A strand tyrosine, flanked in sequence by isoleucine and leucine, was the most distinctive residue of the site on the target, an N-acetyltransferase family protein.

Target sequence: MTQGSVFIAENNGVVVGFANGGRERSGKYKSFDGELYSIYLLDEYQGMGFGKQLFMAVVEELKRLQFNSFLVLVLKDNQARSFYESMGARHVDSIEVDIAGKKLTELVYGWEHINGHI

Starting minibinder, 65 residues: MRIRELVGEEVVALAKELREGNYDKREVPLQSRPDREHLLEPAIDILRAAYPDSTDDELEEKIGQ

Computed backbone of the complex, before any changes:
């Protein structure tokens, strides 16, 4: 079983963000080997390039695991979807999820060739 | 600023800080987990990645004690 890795962004010894990824977990998307599980960055540190650095750390981990593709799940209203689009993601699917009794739309974004142009 | 990989107990320590810190889920962009709505929490997300064979109860034990 493939174990994912956790990466952090530090500023003066303080954790300001983190990201992790590994093998695609649902089994529903045969074109995608890996998955970006989470990427978090404190609001005051956004827009400074740290998100891209965290993202690229996960991509390098996925490459180390010999994956060539990956996806991410993101709520439709989450601002992170524009970040994924700017990093070259393609919209793959939309699914409905139930979170705390509320029905929300979750988007699946994917990268089919991470060794190409990421 | 720098990026580095966490290992083992470092992941647990971060998870505890996230759980005990002043992080509000509504103030941090959510990363959806399809089957775990009550666990859309950064602390649990990073533990699942580091310990993929652990149950959620086992992960909660790592945070709580």
């Amino acid at each position: 079983m493939t174990q994912g890795s956790v990466f952090i962004a530090e500023n003066n010894g303080v954790v300001v963000g983190f990201a992790n990824g590994g093998r695609e977990r649902s089994g529903k998307y045969k074109s995608f080997d890996g998955e970006l599980y989470s990427i978090y960055l404190l609001d005051e540190y956004q827009g400074m390039g740290f998100g891209k650095q965290l993202f690229m750390a996960v991509v390098e981990e996925l490459k180390r695991l010999q994956f060539n593709s990956f996806l991410v799940l993101v709520l439709k209203d989450n601002q992170a979807r524009s970040f994924y689009e700017s990093m070259g993601a393609r919209h793959v699917d939309s699914i409905e999820v139930d979170i705390a009794g509320k029905k929300l739309t979750e988007l699946v974004y994917g990268w089919e060739h991470i060794n190409g142009h990421i | 600023m720098r990026i580095r990989e966490l290992v083992g107990e470092e992941v647990v320590a971060l998870a505890k800080e996230l759980r005990e810190g002043n992080y509000d889920k509504r103030e941090v962009p959510l990363q959806s987990r399809p089957d775990r709505e009550h666990l859309l929490e950064p602390a649990i997300d990073i533990l699942r990645a580091a310990y993929p064979d652990s149950t959620d109860d086992e992960l909660e034990e790592k945070i709580g004690q």

All structures and outcomes were computed, and none was confirmed by experiment. Each variant carried substitutions in the incumbent, the best binder to that point, and these were discarded unless stated otherwise.

## Variant 1

L14N/P42R had lower predicted target affinity than the incumbent. Binder Leu14 and Pro42 had rested on target Val15 and Phe18, respectively. Polar replacements probably suited this hydrophobic surface poorly, although the variant could not be placed reliably.

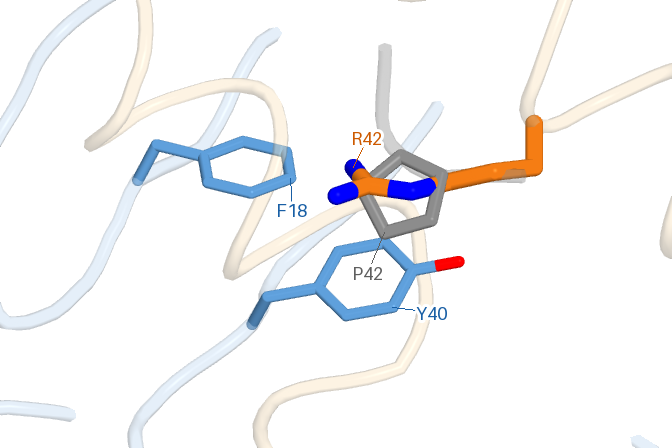
P42R overlaid on the earlier pose, with the old side chain gray, the new one orange, and target Phe18 and Tyr40 blue. Each close-up shows one of several predicted models, with close polar atoms joined by dashes; a bond that most other predictions lack is treated as absent in the text.

## Variant 2

With E5A/S32A/R33H, the complex was predicted to hold about as before. Binder Ala5 and His33 removed like-charge pairings with target Glu61 and Arg25, but hydrogen bonds to target Ser5 and Glu106 disappeared. These effects may have cancelled.

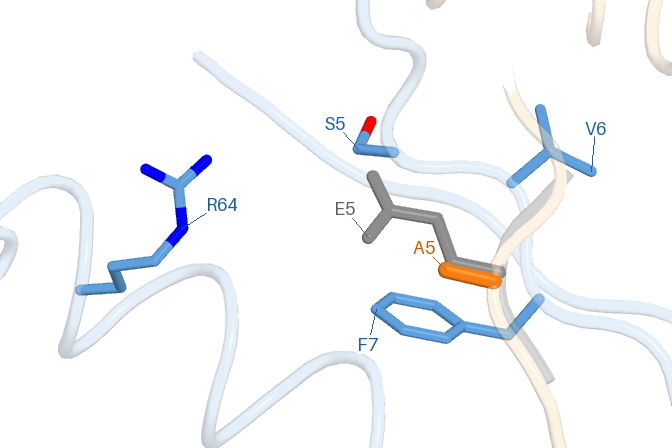
E5A beside target Ser5, Val6, Phe7 and Arg64.

## Variant 3

In a word, the prediction for Q31N/D45S was neutral. Binder Gln31 had only grazed the target, whereas Asp45 had hydrogen-bonded to target Asn20 and Ser38. No dependable pose emerged to explain the result.

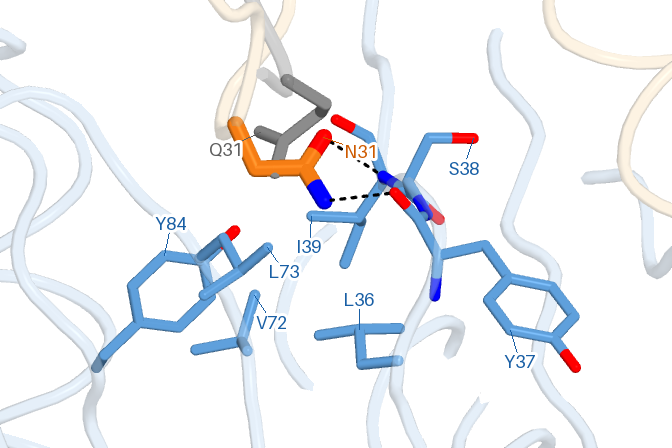
Q31N near target Tyr37, Ser38, Val72 and Leu73.

## Variant 4

R2N/S32K was similar to the incumbent in predicted affinity. Binder Asn2 lost the salt bridge to target Glu10 but kept their backbone hydrogen bond, suggesting that strand pairing mattered more than charge here. Binder Lys32 gave up contact with target Leu75 and Glu106.

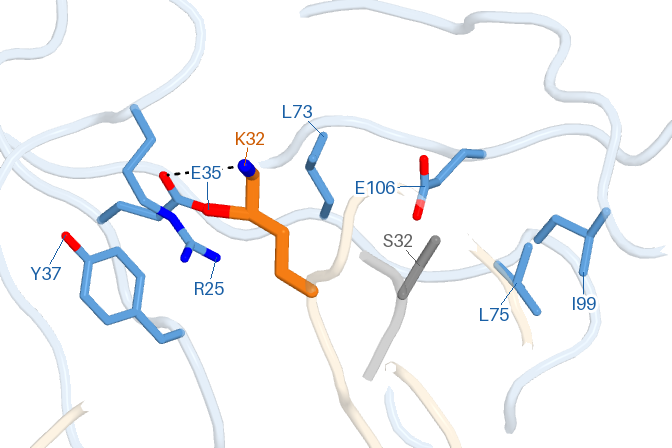
S32K among target Tyr37, Leu73, Leu75 and Glu106.

## Variant 5

Owing to R26M/P29L, the modelled complex strengthened, and both substitutions were kept. Binder Arg26 had lacked a stable partner, whereas Met26 nestled against target Phe18, Tyr40, Leu41 and Leu42. Binder Leu29 replaced a marginally engaged proline, met target Ile39 and Leu41, and paired its backbone with Ile39. Hydrophobic burial and a backbone NH, which proline lacks, plausibly both helped.

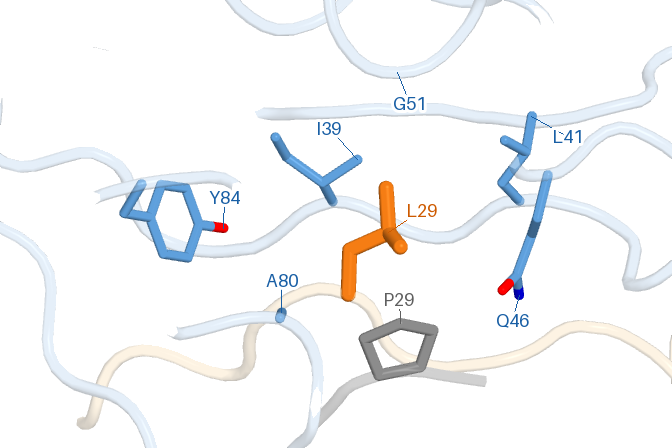
P29L near target Ile39, Leu41 and Tyr84, with the old binder overlaid on the new pose.

## Variant 6

The computed verdict on E27L/R33W/L40M was far worse. Binder Glu27 had paired with the backbone of target Leu41, binder Leu40 had touched target Ile99, and binder Arg33 had been peripheral. The variant's pose was too uncertain to reveal a cause.

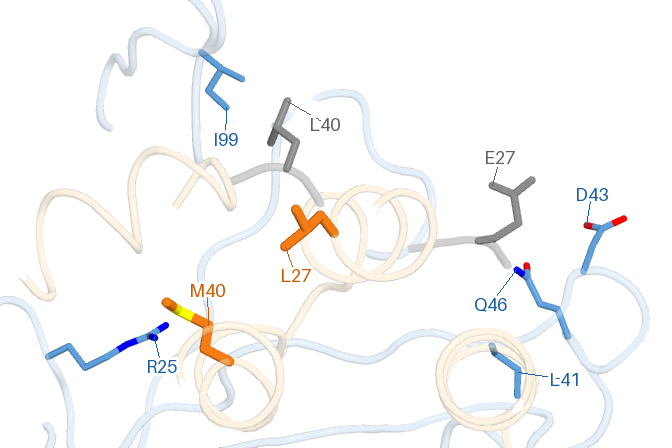
E27L/L40M overlaid on the earlier pose, near target Leu41, Asp43, Gln46 and Ile99.

## Variant 7

K25N/E27L/I46T had far lower predicted affinity and no reliable pose. Binder Lys25 had made only glancing contacts, but Ile46 had covered target Val6 and Phe18, which a smaller, polar threonine might do poorly. E27L had also appeared in variant 6, but was never isolated.

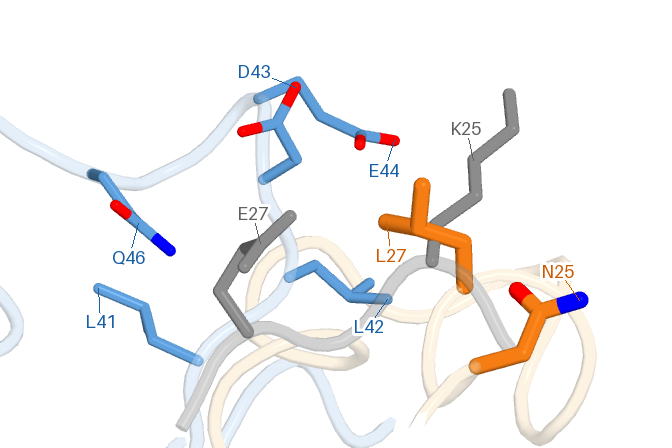
K25N/E27L overlaid on the earlier pose, near target Leu41, Leu42 and Asp43.

## Variant 8

Owing to E5K/E27K/L30G, the complex was predicted to strengthen, giving a new incumbent. Binder Glu5 and Glu27 had sat near target Glu61 and Asp43. The lysines presumably relieved this repulsion, and Lys5 formed a salt bridge with Glu61 despite nearby target Arg64. Binder Gly30 shed leucine's hydrophobic contacts but retained its backbone bond to target Ile39.

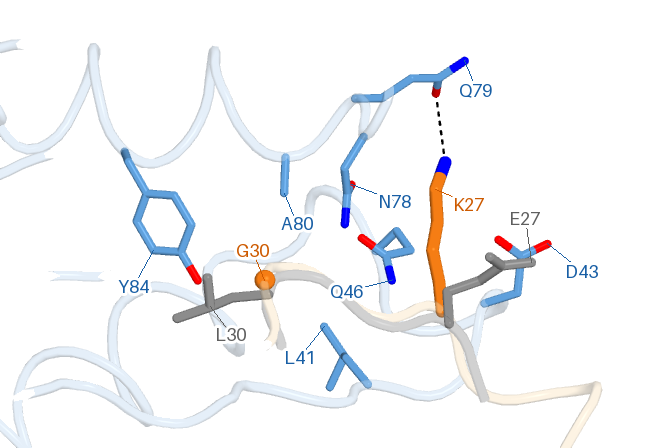
E27K/L30G with target Leu41, Asp43, Gln46 and Tyr84.

## Variant 9

In a word, V28G/S32P/A49N was predicted to be better, and it was carried forward. Binder Gly28 largely released target Tyr40, which binder Pro32 now contacted at the expense of serine's hydrogen bonds. Binder Asn49 hydrogen-bonded to target Asn20, which alanine had merely touched. Binder Met26 and Leu29 also gained hydrophobic contacts, suggesting a better-seated loop.

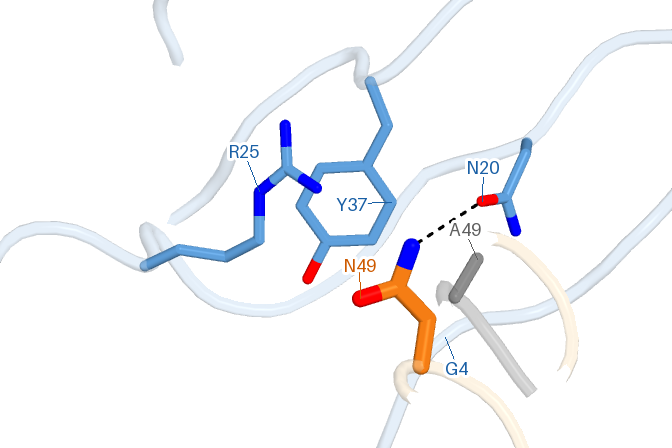
A49N beside target Gly4, Asn20, Arg25 and Tyr37.

## Variant 10

V11I/Y23R had lower computed affinity than the incumbent. Binder Ile11 lay against target Val6 as valine had, but binder Arg23 lost tyrosine's contact with target Val15. Arginine may have been a poor match for that nonpolar patch, although polar contacts elsewhere also disappeared.

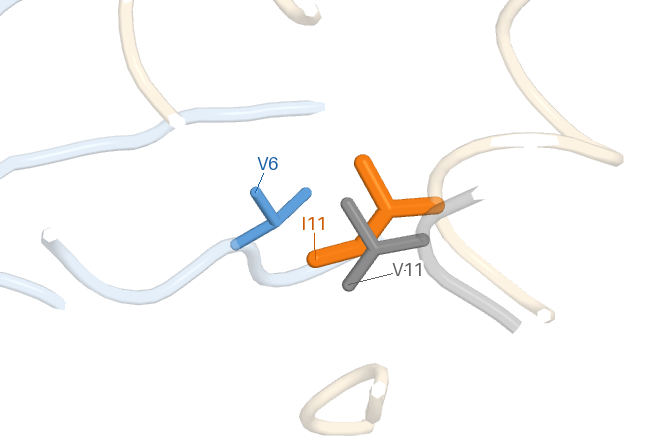
V11I beside target Val6.

## Variant 11

Owing to L14M/G30A, the modelled complex weakened. Binder Met14 only brushed target Phe18, where leucine had packed. Binder Ala30 traded glycine's backbone bond with target Leu75 for contacts with target Ser38 and Tyr84. Either looser helix packing or a shifted loop could have been responsible.

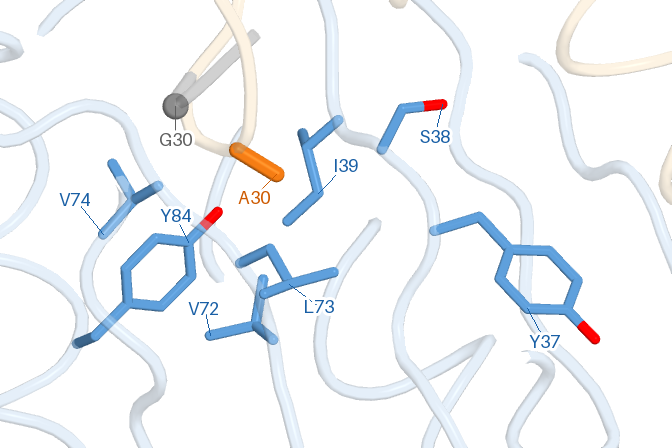
G30A among target Ser38, Ile39, Val74 and Tyr84.

## Variant 12

The prediction for L14E/G28H was, in short, far worse. Binder Glu14 left target Phe18 for Ile8, placing a probably unfavorable charge against hydrophobic surface. Binder His28 gained packing with target Tyr40 and hydrogen bonds to target Asn78 and Tyr84, so added contacts did not ensure improvement.

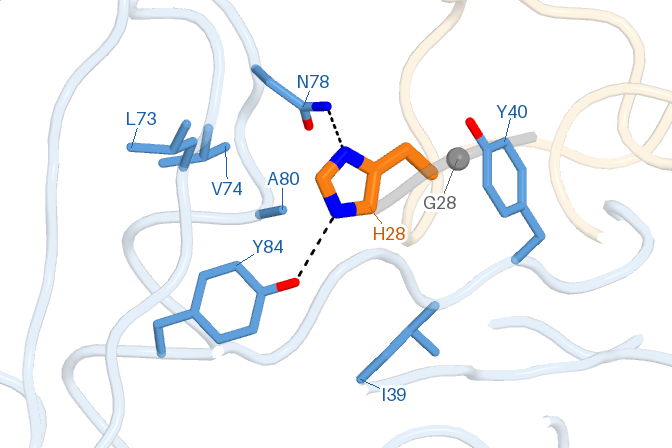
G28H near target Tyr40, Asn78 and Tyr84.

## Variant 13

Y23P/K25Y had lower predicted affinity. Binder Tyr25 engaged target Leu42 more fully than lysine had, but binder Pro23 lost target Val15. As with Y23R, giving up the tyrosine's packing may have been costly.

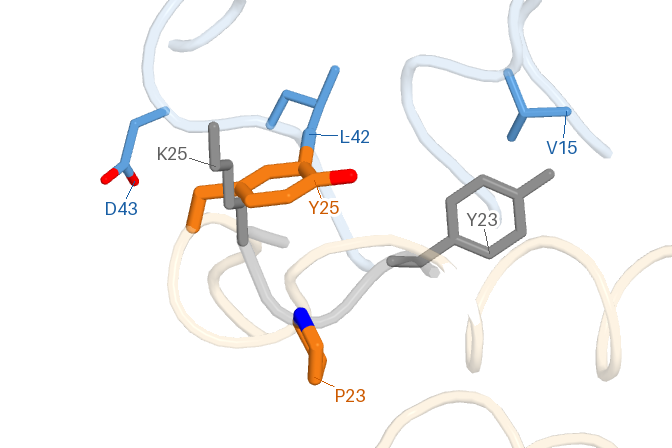
Y23P/K25Y with target Val15, Leu42 and Asp43.

## Variant 14

Owing to E20A/H38V/D45S, the complex was expected to weaken. Binder positions 20 and 38 had no persistent target contact before or after. Binder Ser45 lost aspartate's salt bridge to target Arg25 without replacing it, and binder Asn49 lost hydrogen bonds to target Gly4 and Asn20, suggesting a loosened second helix.

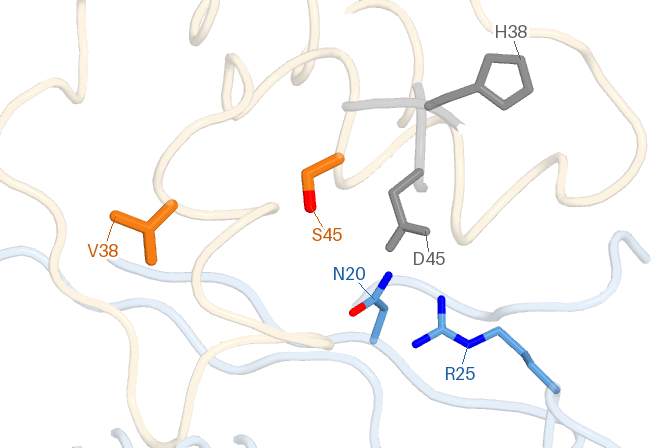
H38V/D45S with target Asn20 and Arg25.

## Variant 15

In a word, the computed outcome of K27Q/G28A was worse. Binder Gln27 kept its contacts with target Leu41 and Asp43 but no longer offered the latter an opposite charge. Binder Ala28 reached target Tyr40, yet may have restricted a loop conformation open to glycine.

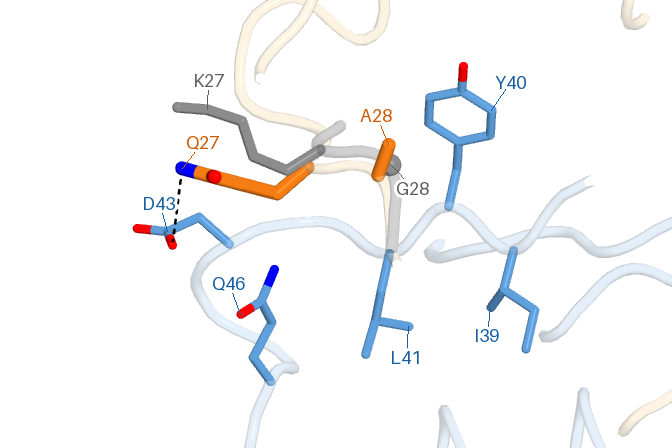
K27Q/G28A near target Tyr40, Leu41 and Asp43.

## Variant 16

M26T/N49H had far lower predicted affinity. Binder Thr26 lost all of methionine's packing, probably being too short and polar for that hydrophobic cluster, and binder Lys27 unpaired from target Leu41. Binder His49 still touched target Tyr37 but lacked asparagine's hydrogen bonds to target Gly4 and Asn20.

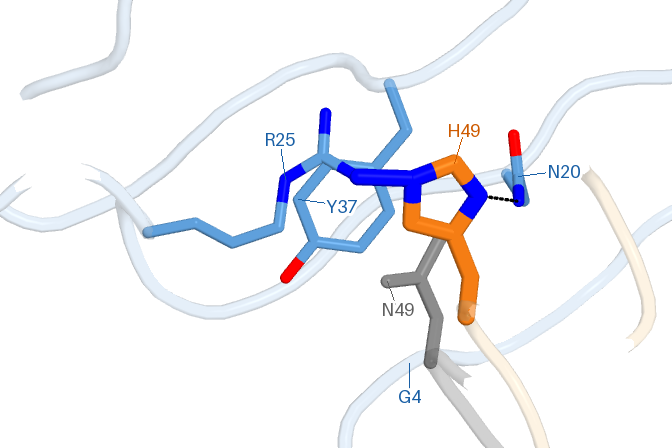
N49H beside target Gly4, Asn20 and Tyr37.

## Variant 17

Owing to P34L/D45S, the modelled complex strengthened, and the variant became the incumbent. Binder Leu34 lay against target Tyr40, whereas proline had touched target Ile99. Binder Ser45 replaced aspartate's salt bridge with hydrogen bonds to target Asn20 and Arg25. Since D45S had also accompanied neutral and worse predictions, the gain may have depended on Leu34 or on the combination.

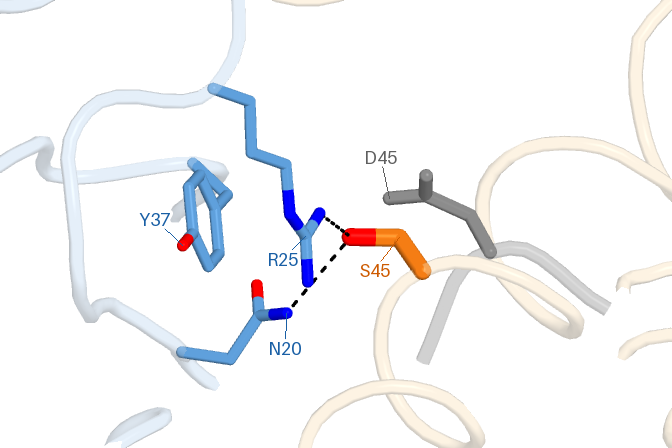
D45S near target Asn20, Arg25 and Tyr37.

## Variant 18

Summed up briefly, V11S/P32K was predicted to be far worse. Binder Ser11 scarcely reached target Val6, which valine had covered. Binder Lys32 retained proline's contacts with target Tyr40 and Ile99 but lost target Leu75. Reduced hydrophobic packing at either position was a plausible cause.

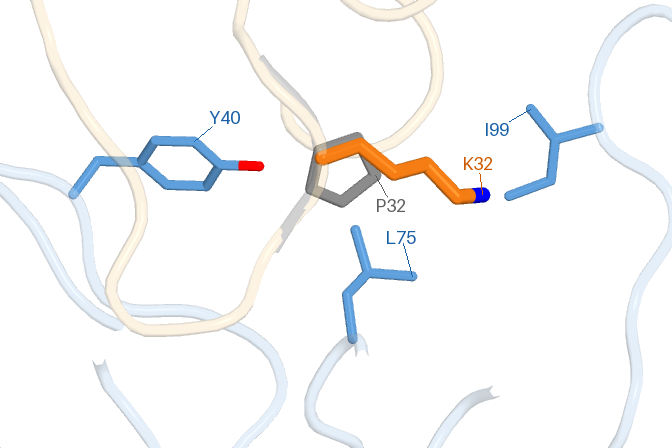
P32K among target Tyr40, Leu75 and Ile99.

## Final design

Variant 17 was the best overall, with far better predicted binding than the start and a confidently modelled interface. It carried E5K/R26M/E27K/V28G/P29L/L30G/S32P/P34L/D45S/A49N.

Final sequence: MRIRKLVGEEVVALAKELREGNYDKMKGLGQPRLDREHLLEPAISILRNAYPDSTDDELEEKIGQ

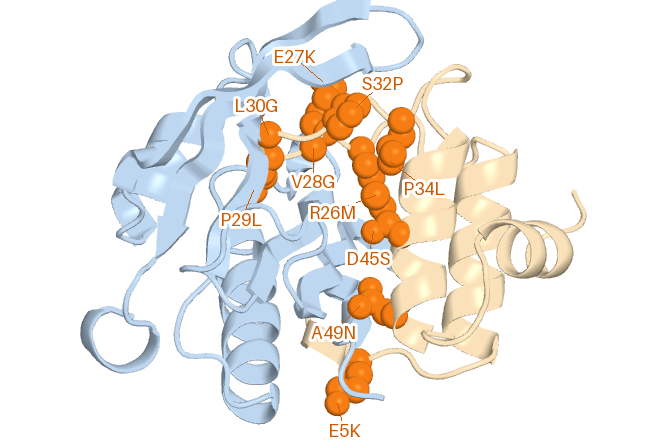
The final complex, with the target pale blue, the binder pale orange and side chains that differ from the start as orange spheres.

## What the predictions favored

Because substitutions always came in groups, preferences at single positions remained inferences. The predictions favored a binder strand paired with target Val6, Ile8 and Glu10, with a positive side chain at binder position 5 facing target Glu61. They also favored nonpolar cover from binder Val11, Leu14, Tyr23 and Ile46 over target Val6, Val15 and Phe18.

In the binder loop, they favored a long hydrophobic side chain at 26, reaching target Phe18 and Tyr40, and leucine at 29, paired with target Ile39. Around these anchors, the preferred loop had lysine at 27 near target Asp43, glycines at 28 and 30, proline at 32 and leucine at 34. Near target Asn20 and Arg25, compact hydrogen-bonding residues did best: binder Asn49 and, alongside Leu34, Ser45.

The predictions disfavored variants that put polar residues at binder positions 11, 14, 26 or 46, removed the tyrosine at 23, or restored side chains to the two loop glycines.